# Substitutions in a minibinder against a tetratricopeptide repeat protein

The target was a tetratricopeptide repeat protein from a Gammaproteobacteria bacterium.

Target sequence: MDMLQSLLKLYDEGQDNVLLRFSLGNEYFKRERYDEAEHHLRAALAHDPEYSAAWKILGRTLADAGRPLEAVAVFERGIEVAEGRGDIQAAKEMRVFLKRARKAVEGGGAG

Starting binder sequence: QTIKEYLRMAASDDEADLAEAFEFVRELEKIGTPGAKKLAELIKNGKGFDVARKYSEEELREIVNQ

Modelled complex:
Amino acid sequence: MDMLQSLLKLYDEGQDNVLLRFSLGNEYFKRERYDEAEHHLRAALAHDPEYSAAWKILGRTLADAGRPLEAVAVFERGIEVAEGRGDIQAAKEMRVFLKRARKAVEGGGAG
Amino acid sequence: QTIKEYLRMAASDDEADLAEAFEFVRELEKIGTPGAKKLAELIKNGKGFDVARKYSEEELREIVNQ
């Protein structure tokens, strides 16, 4: 059974929690459905603002959607959150993405 | 698979890991002890990282059996 179909079944049955919202957002991100990804990832963060993986995938979603300035803000906040909870690996990963997003802002910011 | 491995999988962005985590939550709910239900709720609420740091594998197994 398709992962997205399985997650949507749980969601349609009334389940609404961090794990489900993050997993939906992550699946939509992988499928390049960035608006749906953003929606669910922000819902995951509303449930738990300390969920490091959701910050990372939200930032990547915004960057891949061509919104690098918003991605920078998300990665900066996500790094702060990850460091505050001791999630050193997530902070390291987001620093890599942050550098890339900043470069995209600089390269595209001539407008 | 250890309980700690499942807790890490729940925080992963890998599709296969997340599928394993959902299966684990389902199994905890089938066990249905108060400890298993509490652990399932913690995982669903994104607290797996914190739980994995707080408890040993042996303590987690005892929690599930309560």
């Amino acid at each position: 059974m398709d992962m997205l179909q399985s997650l949507l079944k749980l969601y349609d049955e009334g389940q609404d929690n961090v794990l489900l919202r993050f997993s939906l957002g992550n699946e939509y991100f992988k499928r390049e459905r960035y608006d749906e990804a953003e929606h669910h990832l922000r819902a995951a963060l509303a449930h738990d603002p300390e969920y490091s993986a959701a910050w990372k995938i939200l930032g990547r979603t915004l960057a891949d959607a061509g919104r690098p300035l918003e991605a920078v803000a998300v990665f900066e906040r996500g790094i702060e959150v990850a460091e505050g909870r001791g999630d050193i690996q997530a902070a390291k990963e987001m620093r890599v993405f942050l550098k890339r997003a900043r470069k995209a802002v600089e390269g595209g910011g001539a407008g | 698979q250890t309980i700690k491995e499942y807790l890490r999988m729940a925080a992963s962005d890998d599709e296969a890991d997340l599928a394993e985590a959902f299966e684990f939550v389902r199994e905890l709910e089938k066990i249905g002890t108060p400890g298993a239900k509490k652990l399932a709720e913690l995982i669903k609420n994104g607290k797996g990282f914190d739980v994995a740091r707080k408890y040993s594998e042996e303590e987690l197994r005892e929690i599930v059996n309560q």

The structures and outcomes described here are all computed predictions, and none was measured in an experiment.

## Aspartate 13 to serine, phenylalanine 22 to leucine, isoleucine 43 to phenylalanine and phenylalanine 49 to leucine

The predicted consequence of these four substitutions was much weaker binding than in the starting design, which remained the baseline.

Originally, binder Asp13 sat in a loop, forming a salt bridge with target Lys56, a backbone hydrogen bond to target Asn26 and a packing contact with target Ile57. Binder Phe22, in helix 2, lay against the target's Leu7, Leu10, Leu19, Leu20 and Ser23. Binder Ile43, in helix 3, grazed target Leu19, while binder Phe49, in helix 4, rested on target Arg85 and Asp87. The variant could not be placed reliably on the target, and no single substitution could be blamed.

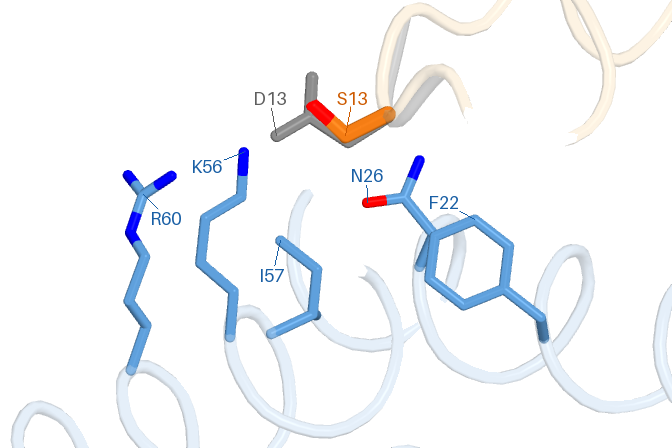
Aspartate 13 to serine, with the old side chain in gray, the new one in orange, and target Phe22, Asn26, Lys56, Ile57 and Arg60 in blue. Dashes in these pictures mark polar contacts in a single prediction; a bond that most other predictions lack is treated as absent in the text.

## Glutamine 1 to proline

What this substitution did to predicted binding was essentially nothing, and it was not kept. Neither residue made lasting contact with the target from the binder's N-terminus, which probably explains why proline was tolerated there.

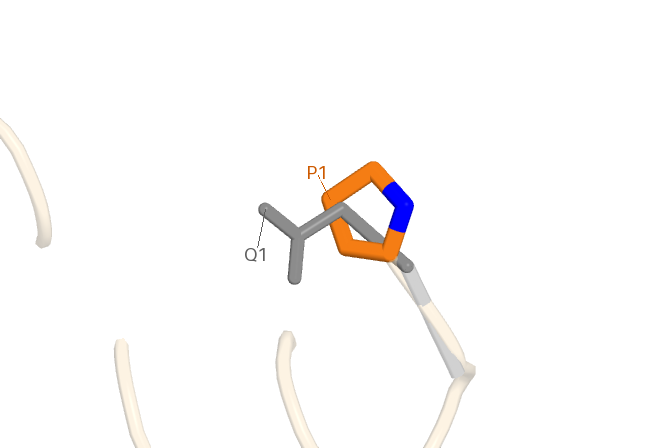
Glutamine 1 to proline, with no target residue near enough to be drawn.

## Lysine 44 to tyrosine

With tyrosine at position 44, computed affinity worsened, so the baseline stood.

Binder Lys44, in helix 3, packed against target Asn17, and its main chain hydrogen-bonded to that of target Val18 and Leu19. Tyrosine preserved all of this and also reached target Gln15. The contacts therefore did not explain the loss, though they showed that touching more of the target need not help.

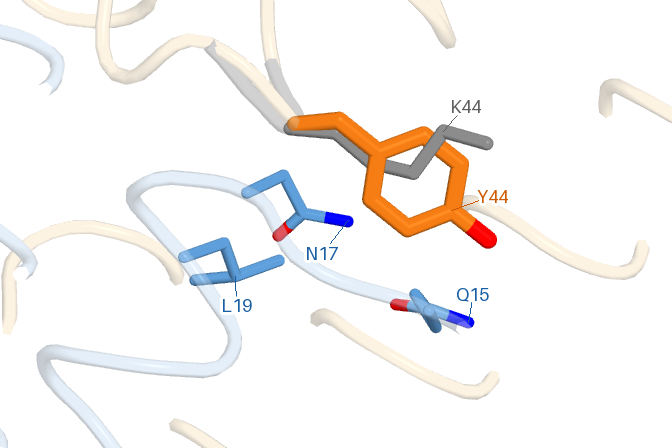
Lysine 44 to tyrosine, beside target Gln15, Asn17 and Leu19.

## Leucine 18 to histidine

Given histidine at position 18, modelled binding dropped sharply, and leucine was retained.

Binder Leu18, in helix 2, had nestled against the target's Phe22 and Ser23. With histidine, no dependable bound structure emerged. A flat, polar imidazole was probably a poor replacement for an aliphatic side chain covering the target's aromatic ring.

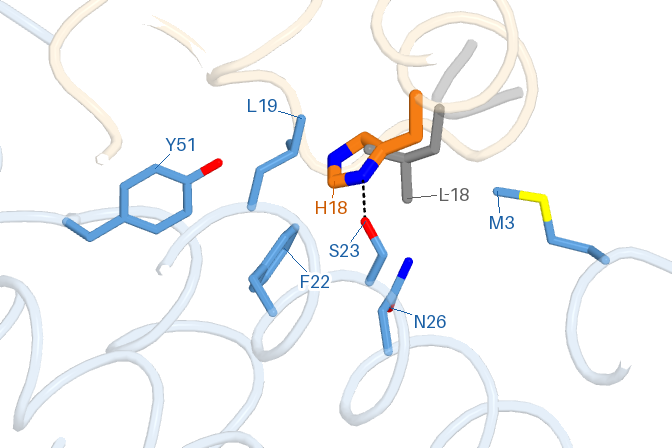
Leucine 18 to histidine, with target residues including Leu19, Phe22, Ser23 and Asn26.

## Glutamate 15 to alanine

Against the target, the alanine form was predicted to perform worse than the baseline, and it was dropped.

Binder Glu15, in helix 2, had mixed surroundings. It leaned on target Met3 and formed a salt bridge with target Lys30, but also sat close to the like charge of target Glu27. Alanine only brushed these residues. Relief from the repulsion apparently did not make up for the lost salt bridge and packing.

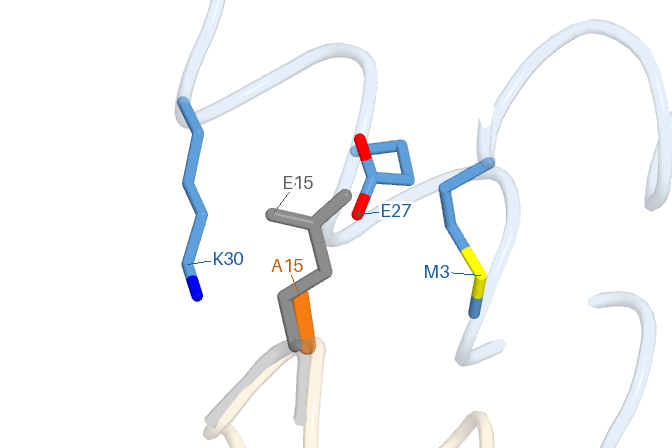
Glutamate 15 to alanine, near target Met3, Glu27 and Lys30.

## Phenylalanine 22 to proline

The model suggested that proline at position 22 left affinity far lower than before, so the baseline was unchanged.

The substitution removed the binder ring that had covered the target's leucine cluster, and the complex could no longer be modelled with confidence. Proline also lacks the amide hydrogen needed for helical hydrogen bonding, so both lost packing and a distorted helix 2 may have contributed.

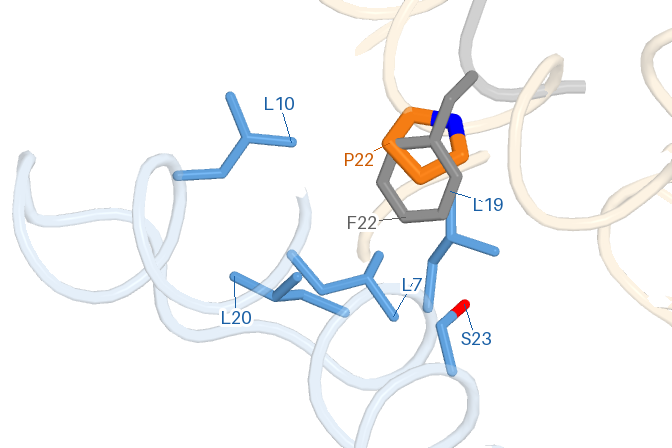
Phenylalanine 22 to proline, facing target Leu7, Leu10, Leu19, Leu20 and Ser23.

## Glutamate 15 to leucine

The computed consequence of leucine at position 15 was greatly weakened binding, and glutamate stayed.

Leucine packed against target Glu27, giving up the contact with target Met3 and the salt bridge to target Lys30. A nonpolar group can screen a carboxylate from water while offering no hydrogen bond in return, which might be why leucine fared worse than alanine.

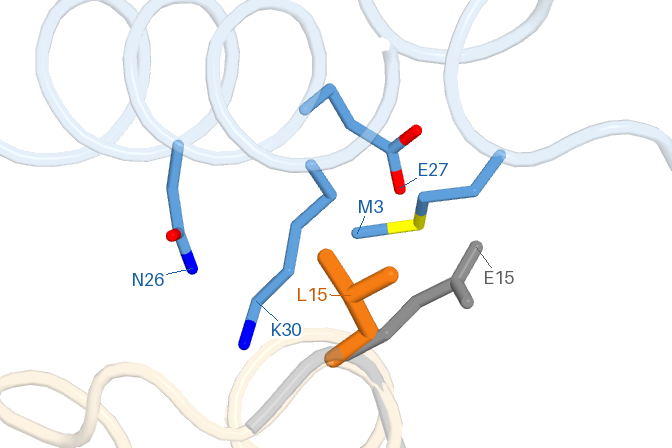
Glutamate 15 to leucine, with target Met3, Asn26, Glu27 and Lys30.

## Phenylalanine 22 to methionine

What methionine did to expected binding was reduce it severely, so it was not carried forward.

It still reached target Leu7 and Leu19, but lost the packing that phenylalanine had made with target Leu10, Leu20 and Ser23. Methionine is hydrophobic and sits comfortably in helices, so those properties alone seemed insufficient. The patch probably needed the breadth and rigidity of the ring.

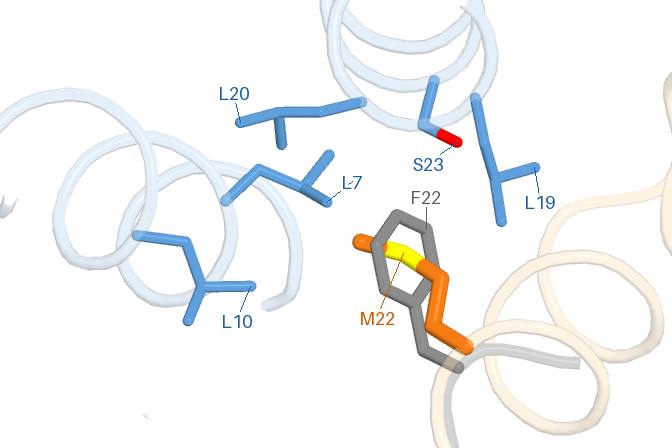
Phenylalanine 22 to methionine, among target Leu7, Leu10, Leu19, Leu20 and Ser23.

## Alanine 11 to serine, glutamate 15 to aspartate, glycine 46 to lysine and arginine 53 to tryptophan

With these four substitutions, predicted affinity worsened greatly, and none was kept.

Apart from Glu15, the replaced binder residues had made only glancing contacts: Ala11 in helix 1 with target Tyr51 and Ala53, loop residue Gly46 with target Val18, Asp48, Tyr51 and Arg85, and Arg53 in helix 4 with target Arg85 and Gly86. The variant had no trustworthy bound arrangement. Aspartate may have been too short to reach target Lys30, or lysine too large for glycine's place, but these effects could not be separated.

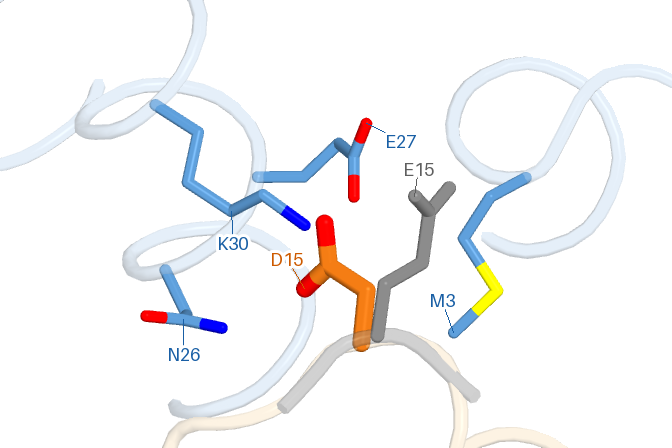
Glutamate 15 to aspartate, with the variant laid onto the earlier design's pose beside target Met3, Asn26, Glu27 and Lys30.

## Glutamate 15 to serine

Given serine at position 15, predicted binding rose, and this design became the baseline.

Glutamate had attracted target Lys30 while sitting near the like-charged target Glu27, whereas serine hydrogen-bonded to both. A neutral hydroxyl can donate and accept, which suits a neighbouring acid and base. Alanine and leucine had also removed the charge but lost ground, so the new hydrogen bonds were the likely difference.

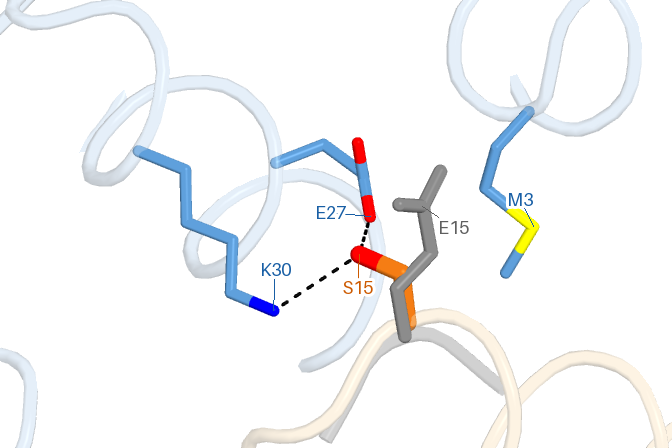
Glutamate 15 to serine, next to target Met3, Glu27 and Lys30.

## Serine 15 to tryptophan

The tryptophan form was predicted to perform far worse than the new baseline, so serine stayed.

Tryptophan lay against target Met3 but lost the hydrogen bonds to target Glu27 and Lys30. As with leucine, hydrophobic bulk appeared to be a poor exchange for polar interactions here.

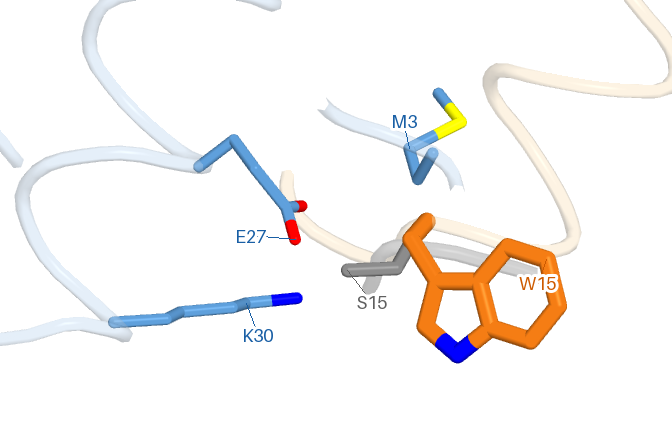
Serine 15 to tryptophan, alongside target Met3, Glu27 and Lys30.

## Aspartate 14 to asparagine, phenylalanine 22 to tyrosine, lysine 47 to methionine and arginine 53 to isoleucine

The model suggested that this combination left affinity much lower than before, and it was discarded.

In the baseline, binder loop residue Asp14 skimmed target Asn26 and Lys30. In helix 4, binder Lys47 formed a salt bridge with target Asp48, and binder Arg53 hydrogen-bonded to the backbone of target Gly86. Methionine and isoleucine cannot supply those interactions, and tyrosine would bring a hydroxyl toward the target's leucines. Any of these could have mattered, but the variant's placement was too uncertain to tell.

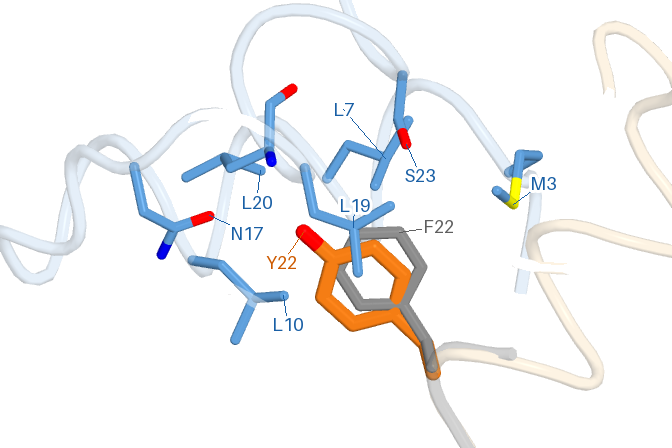
Phenylalanine 22 to tyrosine, with target residues including Leu7, Leu10, Leu19 and Leu20.

## Valine 51 to leucine

The predicted consequence of leucine at position 51 was stronger binding, and it joined Ser15 in the baseline.

Neither residue at this helix 4 position made steady contact with the target, so the contacts offered no explanation. Leucine favors helices more than valine does and might have steadied the binder's own fold, though that remained a guess.

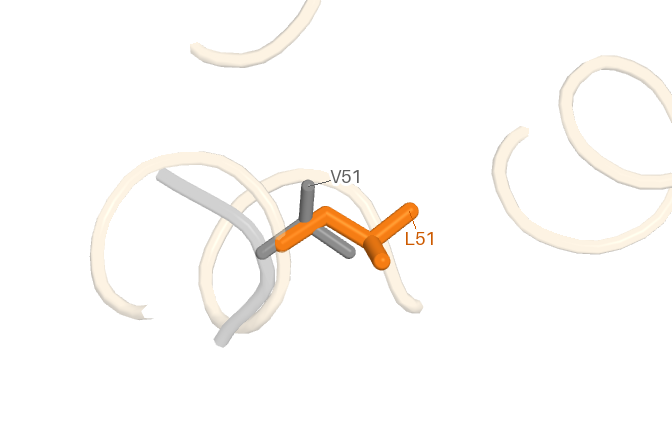
Valine 51 to leucine, with no target residue close enough to appear.

## Leucine 18 to isoleucine, phenylalanine 49 to asparagine, aspartate 50 to glutamine and arginine 53 to glutamate

What this set did to modelled binding was reduce it drastically, and the baseline held.

Binder Ile18 still touched target Phe22 but traded target Ser23 for Met3. In helix 4, binder Phe49 had rested on target Arg85 and Asp87, binder Asp50 had formed a salt bridge with that arginine, and binder Arg53 had, in this baseline, hydrogen-bonded to its backbone. None of their replacements maintained contact. Losing this patch was a plausible cause, although the isoleucine could also have contributed.

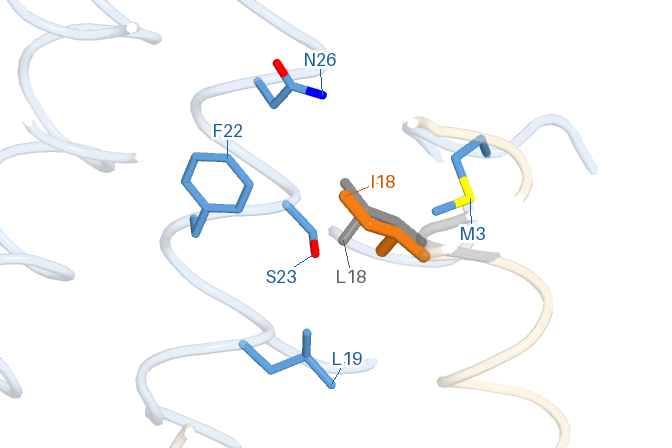
Leucine 18 to isoleucine, near target Met3, Leu19, Phe22, Ser23 and Asn26.

## Aspartate 14 to glutamate, glutamate 23 to lysine, lysine 44 to glutamine and glycine 48 to alanine

With these four substitutions, computed affinity improved, and all entered the baseline.

Binder Glu14 brushed target Asn26 as well as Lys30, which the aspartate had already grazed. Binder Gln44 preserved lysine's packing against target Asn17 and the main-chain bonds to target Val18 and Leu19. Binder positions 23, in helix 2, and 48, in helix 4, had no lasting target contact before or after.

Elsewhere, binder Asp13 gained packing against target Phe22, and binder Phe49 against target Gly86. The binder may have settled a little differently, perhaps with alanine stiffening helix 4, but no one substitution could be credited.

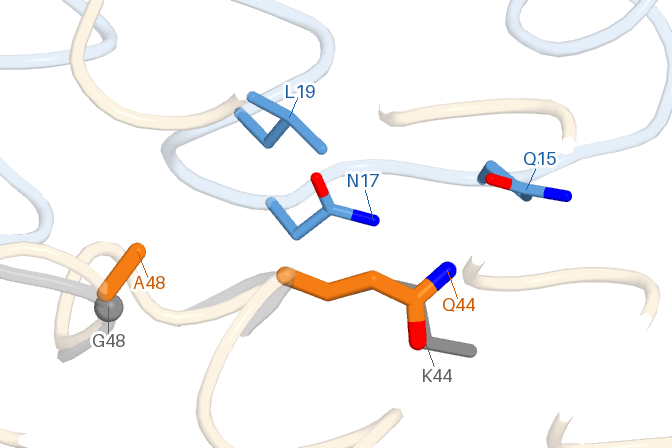
Lysine 44 to glutamine and glycine 48 to alanine, with target Gln15, Asn17 and Leu19.

## Aspartate 13 to histidine

Given histidine at position 13, expected binding fell steeply, and aspartate was retained.

Histidine kept the packing against target Phe22 and Ile57 and the backbone hydrogen bond to target Asn26. However, a backbone hydrogen bond to target Lys30 disappeared, and the salt bridge with target Lys56 became an ordinary hydrogen bond. Those interactions seemed to be worth more than escaping the nearby negative charge of target Glu93.

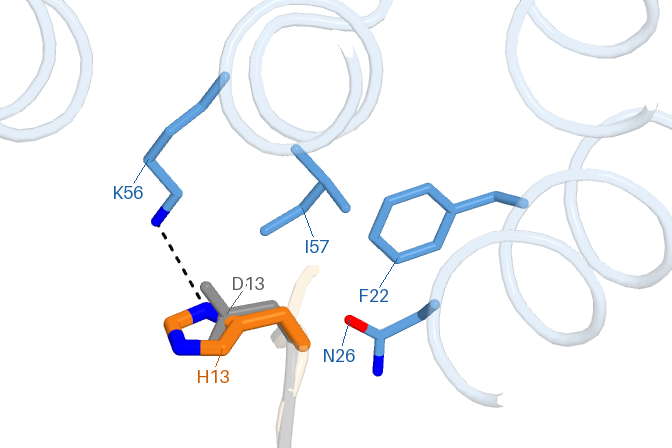
Aspartate 13 to histidine, beside target Phe22, Asn26, Lys56 and Ile57.

## The final design

The best design combined glutamate 15 to serine, valine 51 to leucine, aspartate 14 to glutamate, glutamate 23 to lysine, lysine 44 to glutamine and glycine 48 to alanine. It was predicted to bind far better than the starting design, and its interface was modelled with confidence.

Final binder sequence: QTIKEYLRMAASDESADLAEAFKFVRELEKIGTPGAKKLAELIQNGKAFDLARKYSEEELREIVNQ

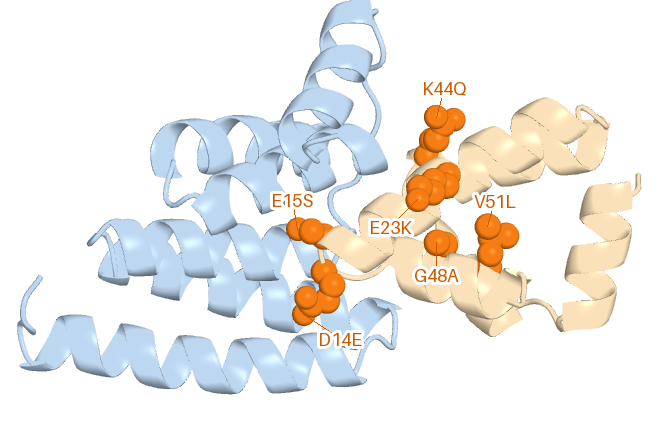
The whole final complex, with the target in pale blue, the binder in pale orange and the side chains that differ from the start as orange spheres.

## What this target wants from a binder

The predictions favored a hydrophobic face on binder helix 2, with Phe22 spanning the target's leucine cluster and Leu18 covering target Phe22 and Ser23. Nearby, they favored an aspartate at binder position 13 to pair with target Lys56, and a small hydroxyl side chain at position 15 to link target Glu27 and Lys30.

Binder position 44 bonded through its main chain, with lysine or glutamine faring better than tyrosine. The best design also kept binder Lys47 paired with target Asp48, and binder Phe49, Asp50 and Arg53 along the target loop from Arg85 to Asp87, although these were only ever changed in groups. Leucine at binder position 51 helped without steady target contact.

The predictions argued against replacing the binder's Phe22 ring with proline or methionine, putting histidine at binder position 13 or 18, and placing nonpolar side chains, especially bulky ones, at binder position 15.